# Antibody Fv variants against a RelE family toxin

The target is a type II toxin-antitoxin system RelE family toxin from Sutterellaceae.

Target (residues written without a prefix): MATPVYQVSFSPEFEEKFNSLPVDIQAAAGKAIQKLLQGLHTSIRLHRYASVQPPYWVFDALSNHSYQISCRREENTFTLLDIGTHKQIEKRSRK

Starting Fv and first reference (heavy chain H:, light chain L:, each numbered sequentially): VH: EVQLVQSGAEVKKPGASVKVSCKASGYDLVLRYHHWVRQAPGQGLEWIGYILPVFDIITYARKFQGRVTMTADTSTSTVYMELSSLRSEDTAVYYCARSRMSSSSYFDYWGQGTLVTVSS VL: DVQVTQSPSSLSASVGDRVTITCRSSQSISEDDYDNSLSWYLHKPGKAPQLLIYEVSNRASGVPDRFSGSGSGTDFTLTISSLQPEDFATYYCQQEYLGTYTFGQGTKVEIK

Predicted structure:
């Protein structure tokens, strides 16, 4: 079977937040993004969070679920929007 | 200040490989795309590929697939491009260039260029 | 693959002239900001290329206001409103599409 080709791009807001994180969190997020691109989506708990408007996709940056990455998804292309705790991402997504 | 400083000119024989370095200063190398672009004598600019080291994301132009390898050494803030199986038409000035993580469509800073000459 | 065609390939002009260079993309544009991924560079022999215009119409930092970019769809234009002695160079447009980067063949602007 053909493996989907996943792609990622980064918003300015994601770049800013990511650059300010401790190096150990940056490393863990990097591994999570590699899994996103490899299609290992269940292992990072990729899912749609629709409890807010507009809805966004989210996955774990850390295995303990304390940090998440939010993204916009268009088929196999992900635009990474924010990184932080669930509460931080939800708060910032509302403007 | 942002700077990209490349290794010196090289002369190679056909069939050899060349590895060009590009040392970054003034920013965190792992958080930017680094591209390689070349210009053969009398020709235009040709994109070779990029690396985004923090996520180990690497893409090569189709023409160079199988002959090019891009790597980064974070401890020395240096990116490398190695081109193998050199031919005379690989004679060119090779530039490194960077893009911001969130603005990857254009190259905001460039290295000074490295002349690679392939002759028998 | 996207092809990017510049015209003219070369031109002769005098200081003070208005110069227009065009760039045409072979790719049909989707609803994305595809046409916003076009940039323009200045290149002189022995020097690194210099970014002039990014995302169609934005001047890069330090670029004089005599340089302007415009266009949409498949057709894009770089204009130099009053050519200066330092502007004699080769100009390239460049487009990014789906992670692939394509340069036009270049336009050499020479002194008349």
């Amino acid at each position: 079977m053909a493996t989907p080709v996943y792609q990622v791009s980064f918003s300015p807001e994601f770049e800013e937040k990511f650059n300010s994180l401790p190096v150990d969190i940056q490393a863990a997020a990097g591994k999570a993004i590699q899994k996103l691109l490899q299609g290992l989506h269940t292992s990072i708990r990729l899912h749609r969070y629709a409890s807010v408007q507009p809805p966004y996709w989210v996955f774990d940056a850390l295995s303990n679920h304390s940090y998440q990455i939010s993204c916009r998804r268009e088929e196999n292309t992900f635009t990474l929007l924010d990184i932080g705790t669930h509460k931080q991402i939800e708060k910032r997504s509302r403007k | 200040e942002v700077q990209l400083v490349q290794s010196g000119a090289e002369v190679k024989k056909p069939g050899a490989s060349v590895k060009v370095s590009c040392k970054a200063s003034g920013y965190d190398l792992v958080l930017r795309y680094h591209h390689w672009v070349r210009q053969a004598p009398g020709q235009g600019l040709e994109w070779i590929g990029y690396i985004l080291p923090v996520f180990d994301i690497i893409t090569y132009a189709r023409k160079f697939q199988g002959r090019v390898t891009m790597t980064a050494d974070t401890s020395t803030s240096t990116v490398y491009m190695e081109l193998s199986s050199l031919r005379s038409e690989d004679t060119a000035v090779y530039y490194c260039a960077r893009s911001r993580m969130s603005s990857s469509s254009y190259f905001d800073y460039w290295g000074q260029g490295t002349l690679v000459t392939v002759s028998s | 693959d996207v092809q990017v065609t510049q015209s003219p390939s070369s031109l002769s002009a005098s200081v003070g002239d208005r110069v227009t260079i065009t760039c045409r993309s072979s790719q049909s544009i989707s609803e994305d900001d595809y046409d916003n991924s076009l940039s323009w560079y200045l290149h002189k022999p022995g020097k690194a290329p210099q970014l002039l215009i990014y995302e169609v119409s934005n001047r890069a930092s330090g670029v004089p206001d005599r340089f302007s970019g415009s266009g949409s769809g498949t057709d894009f234009t770089l204009t130099i409103s009053s050519l200066q002695p330092e502007d004699f160079a080769t100009y390239y447009c460049q487009q990014e599409y789906l992670g692939t980067y394509t340069f036009g063949q270049g336009t050499k602007v020479e002194i008349k």

All structures are predicted, and every outcome reflects a computed assessment of the interface, not a measurement.

Design 1. Mutating H:Leu52 to Tyr, H:Val54 to Leu, H:Phe55 to Thr and H:Met101 to Tyr puts the design far behind the reference in the prediction. The original residues cover a hydrophobic patch: H:Leu52 and H:Met101 rest on Phe10, H:Val54 on Phe18, and H:Phe55 on both rings plus Gly30 and Ile33. The variant cannot be placed reliably. Removing the central ring while enlarging the other side chains may spoil the fit.

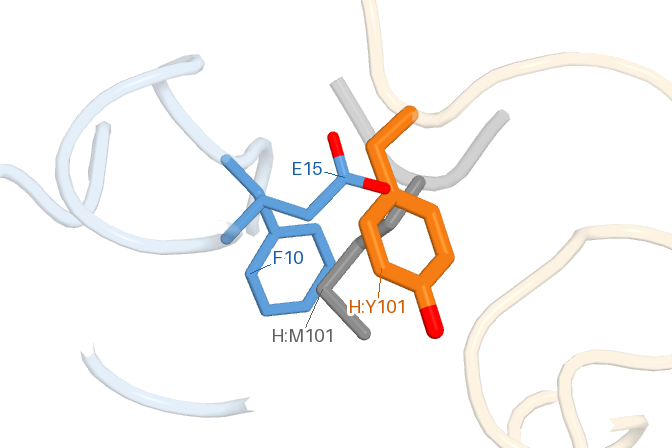
H:Met101 to Tyr near Phe10 and Glu15, overlaid on the reference pose, with the old side chain gray, the new one orange and target residues blue. The close-ups each come from a single predicted structure, whose polar contacts are dashed; the text counts only contacts that most of the models share.

Design 2. With H:Arg32 to Lys and H:Val54 to Leu, the design ranks lower. In the reference, H:Arg32 only grazes Asn19, whereas H:Val54 sits against Phe18. The longer leucine may fit that spot poorly, but the new pose is uncertain and the two effects cannot be separated.

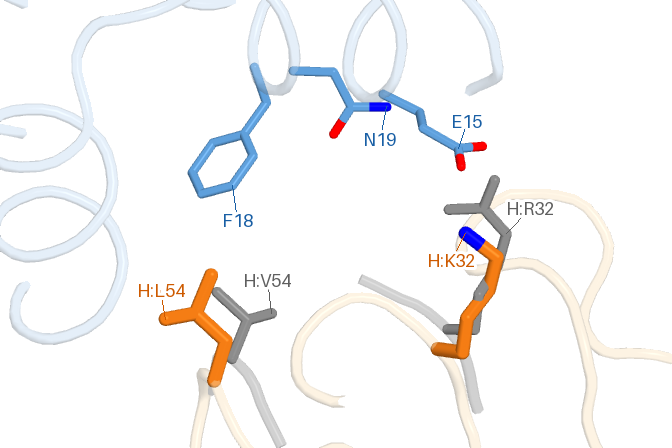
H:Val54 to Leu and H:Arg32 to Lys, with target Glu15, Phe18 and Asn19.

Design 3. The single mutation H:Ile57 to Val comes out far behind. The isoleucine packs against Leu37 on a target helix, and with valine the model finds no dependable pose. Valine is shorter by just one methyl group, which suggests that this contact needs reach as well as hydrophobic character.

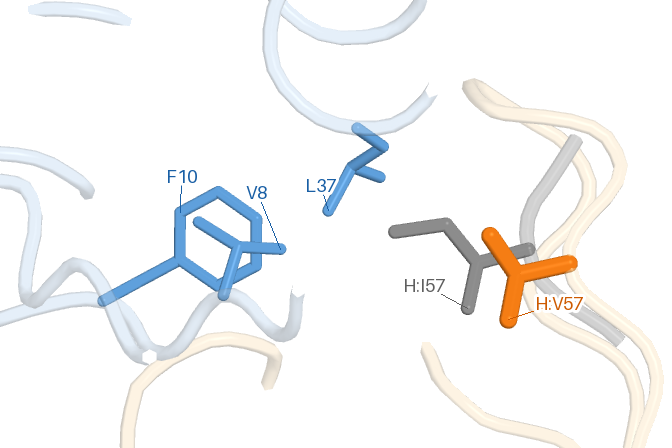
H:Ile57 to Val, with target Val8, Phe10 and Leu37.

Design 4. Changing H:Leu31 to Lys ranks higher, and this design becomes the reference. The leucine, in CDR-H1, offers only packing against Phe18. Lysine keeps that contact and adds hydrogen bonds to Asn19 and Gln26. It probably suits the border of the hydrophobic patch because its carbon chain can lie along the ring while its amino group reaches the polar amides beyond.

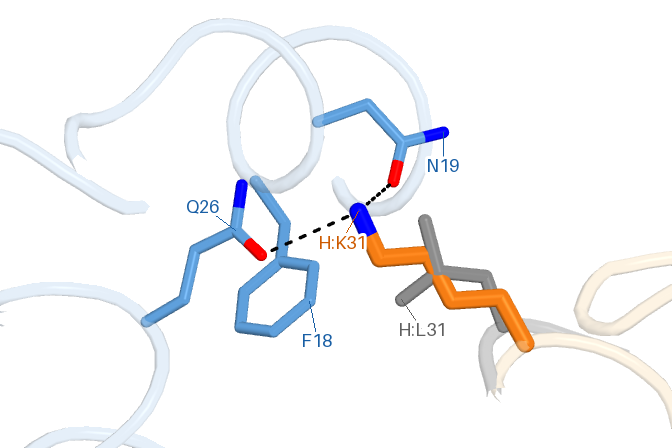
H:Leu31 to Lys, with target Phe18, Asn19 and Gln26.

Design 5. The pair H:Arg32 to Trp and L:Gly99 to His comes out far ahead, and both mutations are carried forward. In CDR-L3, the glycine merely brushes Gln7, whereas histidine hydrogen-bonds to Ser9 and the backbone of Val8 on a target strand. H:Arg32 has only a marginal contact with Glu15, and the tryptophan has no persistent partner. Elsewhere, H:Arg100 gains packing against Glu15 and H:Ser102 loses a backbone hydrogen bond to it. The bonds to the strand are the likeliest source of the gain, although neither mutation is tested alone.

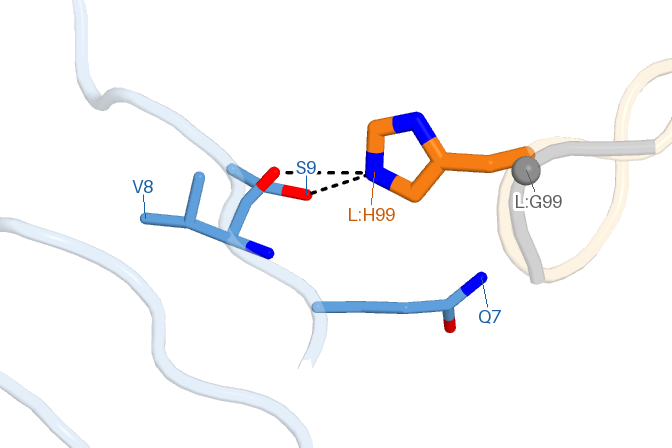
L:Gly99 to His, with target Gln7, Val8 and Ser9.

Design 6. Combining H:Leu52 to Ile, H:Val54 to Thr, H:Phe55 to Trp and H:Arg100 to Asn ranks far below the new reference. The CDR-H2 mutations alter branching, polarity and ring size over Phe10 and Phe18, while asparagine cannot reproduce the salt bridge from H:Arg100 to Glu15. No reliable pose emerges, so poorer shape matching and the lost charge both remain possible causes.

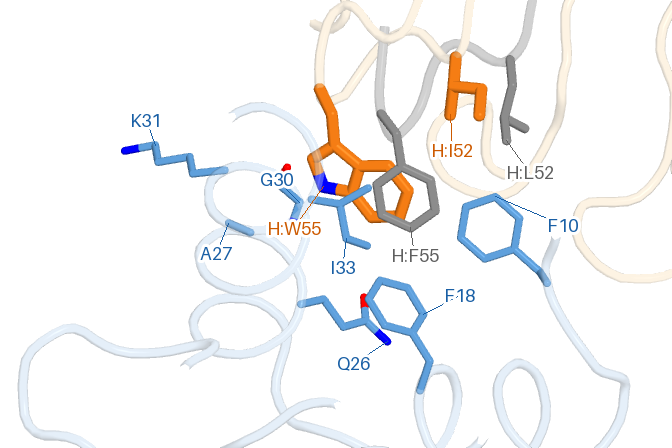
H:Phe55 to Trp and H:Leu52 to Ile, with target residues including Phe10, Phe18, Gly30 and Ile33.

Design 7. H:Phe55 to Ser together with H:Ser102 to Tyr falls far behind. In the reference, H:Phe55 fills the space among Phe10, Phe18, Gly30 and Ile33, and H:Ser102 in CDR-H3 nestles against Ser11, Pro12 and Glu15, hydrogen-bonding to the glutamate. The variant's placement is unresolved, but it plausibly leaves a cavity at the first site and crowds the second.

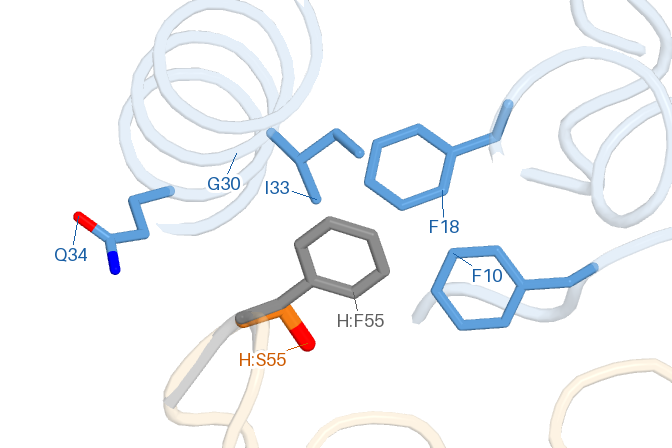
H:Phe55 to Ser, overlaid on the reference pose, with target Phe10, Phe18, Gly30, Ile33 and Gln34.

Design 8. A design carrying H:Lys31 to Phe, H:Arg100 to Ser, H:Met101 to Arg and L:His99 to Asn ranks far lower. It gives up the groups that bond to Asn19 and Gln26 and pair with Glu15, puts a charge where methionine meets Phe10, and shortens the side chain that reaches Val8 and Ser9. With so much altered and no trustworthy pose, the loss cannot be assigned to one mutation.

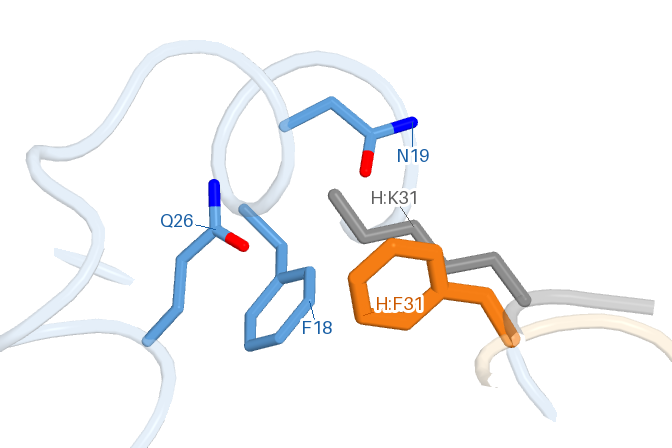
H:Lys31 to Phe, overlaid on the reference pose, with target Phe18, Asn19 and Gln26.

Design 9. Mutating H:Phe55 to Asn and L:His99 to Leu leaves the design far behind in the prediction. A small polar amide replaces the ring in the hydrophobic patch, and a nonpolar side chain replaces the hydrogen-bonding partner of Val8 and Ser9. Each looks mismatched to its site, though the model is too unsure of the complex to show new contacts.

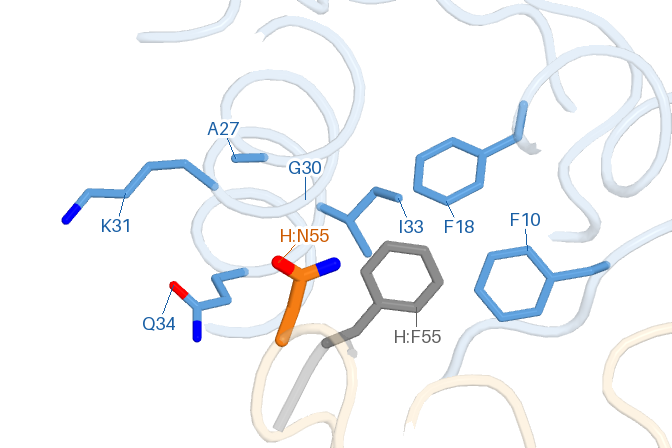
H:Phe55 to Asn, with target residues including Phe10, Phe18, Gly30 and Ile33.

Design 10. The set H:Leu52 to Arg, H:Phe55 to Tyr, H:Ile57 to Leu and H:Ser102 to Lys ranks far lower. Long, charged side chains replace the leucine on Phe10 and the serine beside Pro12. The subtler mutations add a hydroxyl to the central ring and reshape the contact with Phe10 and Leu37. The pose is uncertain, but crowding and burial of polar groups are reasonable explanations.

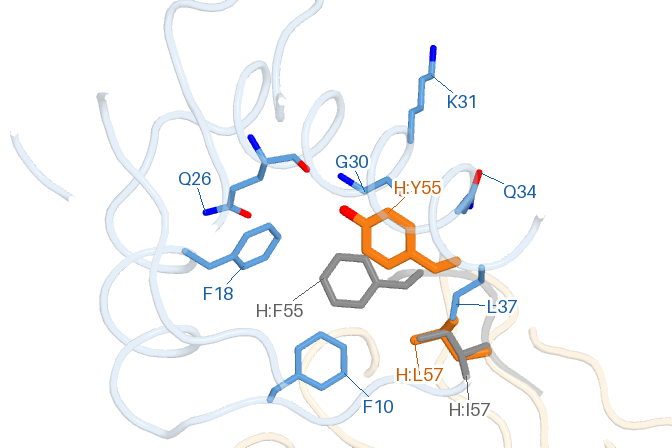
H:Phe55 to Tyr and H:Ile57 to Leu, overlaid on the reference pose, with target residues including Phe10, Phe18, Gly30 and Leu37.

Design 11. With H:Trp32 to Tyr, H:Ser104 to Ala, L:Leu98 to Glu and L:His99 to Asn, the design comes out behind. Neither heavy-chain position holds a steady target contact before or after. In CDR-L3, the backbone hydrogen bond from L:Leu98 to Gln7 disappears, and L:Asn99 only skims Gln7 instead of bonding to Val8 and Ser9. H:Arg100 also loses its packing against Glu15. Release of the target strand probably accounts for much of the decline.

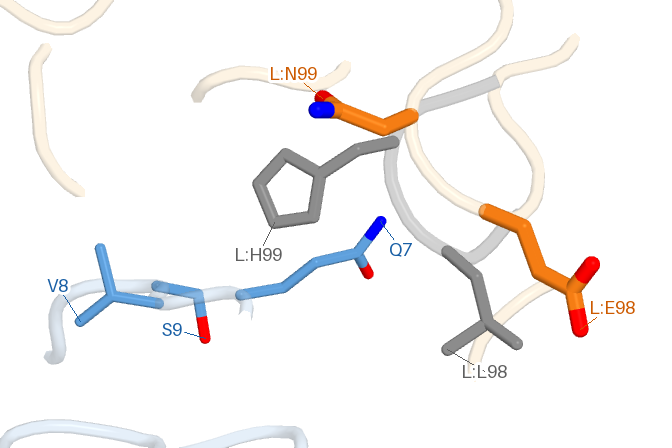
L:His99 to Asn and L:Leu98 to Glu, with target Gln7, Val8 and Ser9.

Design 12. The single mutation L:Asp33 to Phe ranks about level with the reference, which stays unchanged. The aspartate, in CDR-L1, has no lasting contact with the target, while phenylalanine packs against Glu74 on a strand. An added contact therefore does not necessarily improve the prediction.

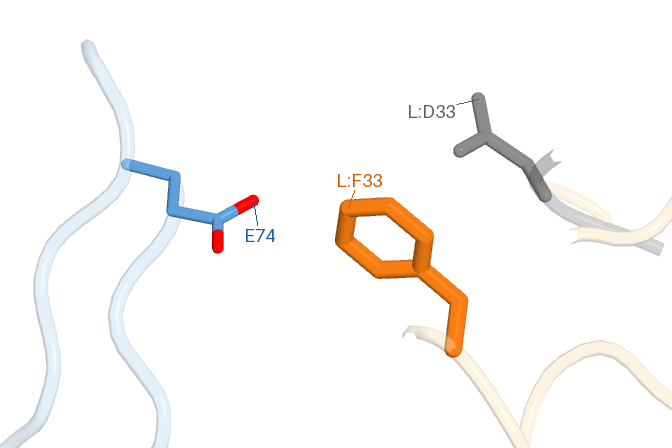
L:Asp33 to Phe beside target Glu74, with the earlier binder overlaid on the new pose.

Design 13. Pairing H:Asp56 to Glu with H:Ser102 to Pro puts the design far behind. H:Asp56 has only a glancing contact with Gln34, whereas H:Ser102 fits closely against Ser11, Pro12 and Glu15. Proline removes the serine's hydrogen-bond donors and constrains the loop, making it the likelier cause, but there is no reliable pose to confirm this.

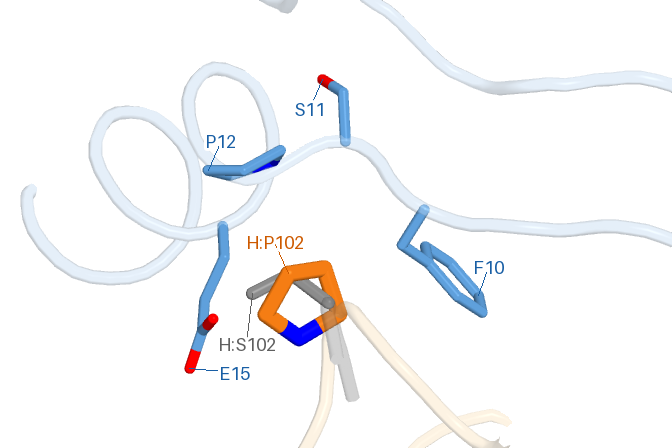
H:Ser102 to Pro, with target Phe10, Ser11, Pro12 and Glu15.

Design 14. The combination of H:Asp56 to Pro, H:Arg100 to Asn, H:Ser102 to Ile and L:Leu98 to Val ranks far lower. It removes both the charge and the hydroxyl with which CDR-H3 holds Glu15, and alters the residues beside Gln34 and Gln7. The model does not settle on a complex. Losing the polar partners of Glu15 may matter most, although proline could also distort CDR-H2.

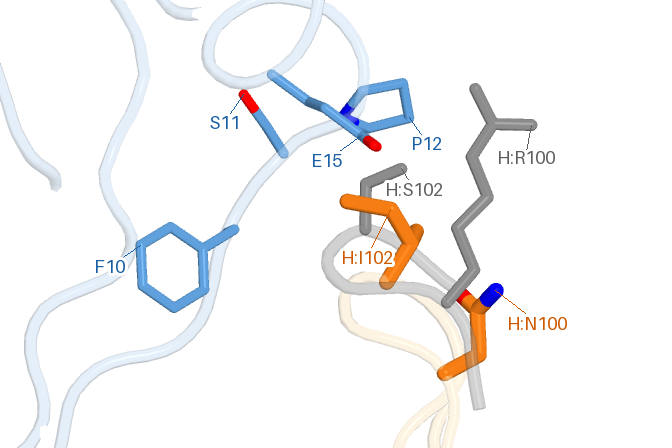
H:Ser102 to Ile and H:Arg100 to Asn, with target Phe10, Ser11, Pro12 and Glu15.

Design 15. Introducing H:Lys31 to Ser, H:Tyr33 to Met, H:Phe55 to Tyr and H:Ser102 to Met gives a design that comes out far behind. Serine is probably too short to bridge Asn19 and Gln26 as lysine does, and the larger side chains at H:55 and H:102 may crowd their sites. H:Tyr33 touches Val8 and Phe10 only lightly in the reference. The variant's own contacts cannot be determined with confidence.

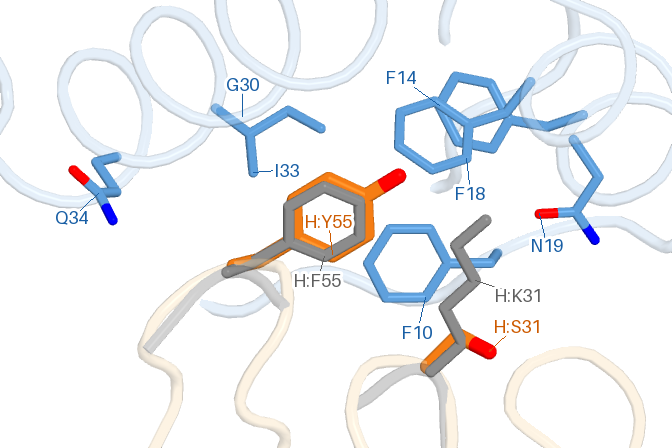
H:Phe55 to Tyr and H:Lys31 to Ser, overlaid on the reference pose, with target residues including Phe10, Phe18, Asn19 and Ile33.

Design 16. With H:Val30 to Ala, H:Trp32 to Tyr, L:Asp33 to Phe and L:Asp35 to Lys, the design ranks higher and becomes the reference. None of the replaced residues contacts the target steadily, and among the new ones only L:Phe33 does, lying against Glu74 and Thr77. Elsewhere, H:Lys31 regains packing against Phe18 and H:Tyr33 settles onto Phe10, while H:Arg100 loses its packing against Glu15 but keeps the salt bridge. Because L:Asp33 to Phe alone is neutral in design 12, the gain appears to need at least one other mutation. Adjustment of CDR-H1 and a less negative CDR-L1 near Glu74 are both plausible contributors.

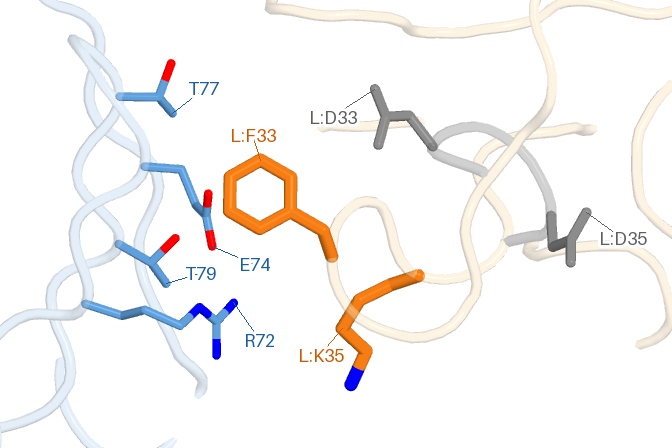
L:Asp33 to Phe and L:Asp35 to Lys near target Arg72, Glu74, Thr77 and Thr79, with the earlier binder overlaid on the new pose.

Design 16 is the best overall, ranking far above the starting Fv with a confidently predicted interface. It differs from the start by H:Val30 to Ala, H:Leu31 to Lys, H:Arg32 to Tyr, L:Asp33 to Phe, L:Asp35 to Lys and L:Gly99 to His.

Final Fv: VH: EVQLVQSGAEVKKPGASVKVSCKASGYDLAKYYHHWVRQAPGQGLEWIGYILPVFDIITYARKFQGRVTMTADTSTSTVYMELSSLRSEDTAVYYCARSRMSSSSYFDYWGQGTLVTVSS VL: DVQVTQSPSSLSASVGDRVTITCRSSQSISEDFYKNSLSWYLHKPGKAPQLLIYEVSNRASGVPDRFSGSGSGTDFTLTISSLQPEDFATYYCQQEYLHTYTFGQGTKVEIK

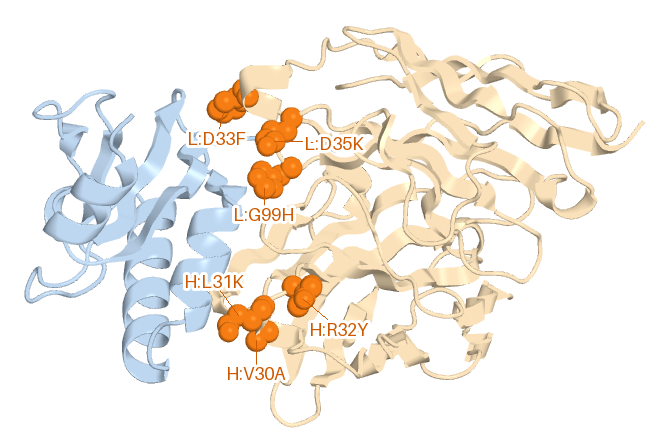
The whole final complex, with the target pale blue, the binder pale orange and side chains that differ from the start as orange spheres.

The predictions favor a binder with a closely fitted hydrophobic center. H:Phe55 supplies an unsubstituted ring among Phe10, Phe18, Gly30 and Ile33, supported by H:Leu52, H:Met101 and H:Tyr33 on Phe10, H:Val54 on Phe18, and H:Ile57 on Leu37. Beside this patch, Glu15 is matched by a positive charge at H:Arg100 and a small hydrogen-bond donor at H:Ser102.

Around that center, the predictions favor polar side chains long enough to reach their partners: lysine at H:31 for Asn19 and Gln26, which helps on its own, and histidine at L:99 for Val8 and Ser9, next to the backbone bond from L:Leu98 to Gln7. A ring at L:33 extends the interface to Glu74 but brings no clear benefit alone.

The predictions disfavor shortening H:Ile57, even to valine. Every design that replaces H:Leu52, H:Phe55, H:Arg100, H:Met101 or H:Ser102 also ranks far lower, although none of these is mutated in isolation. The favored course is to keep charge and extra bulk out of the hydrophobic center, preserve the partners of Glu15, and add hydrogen bonds at the rim.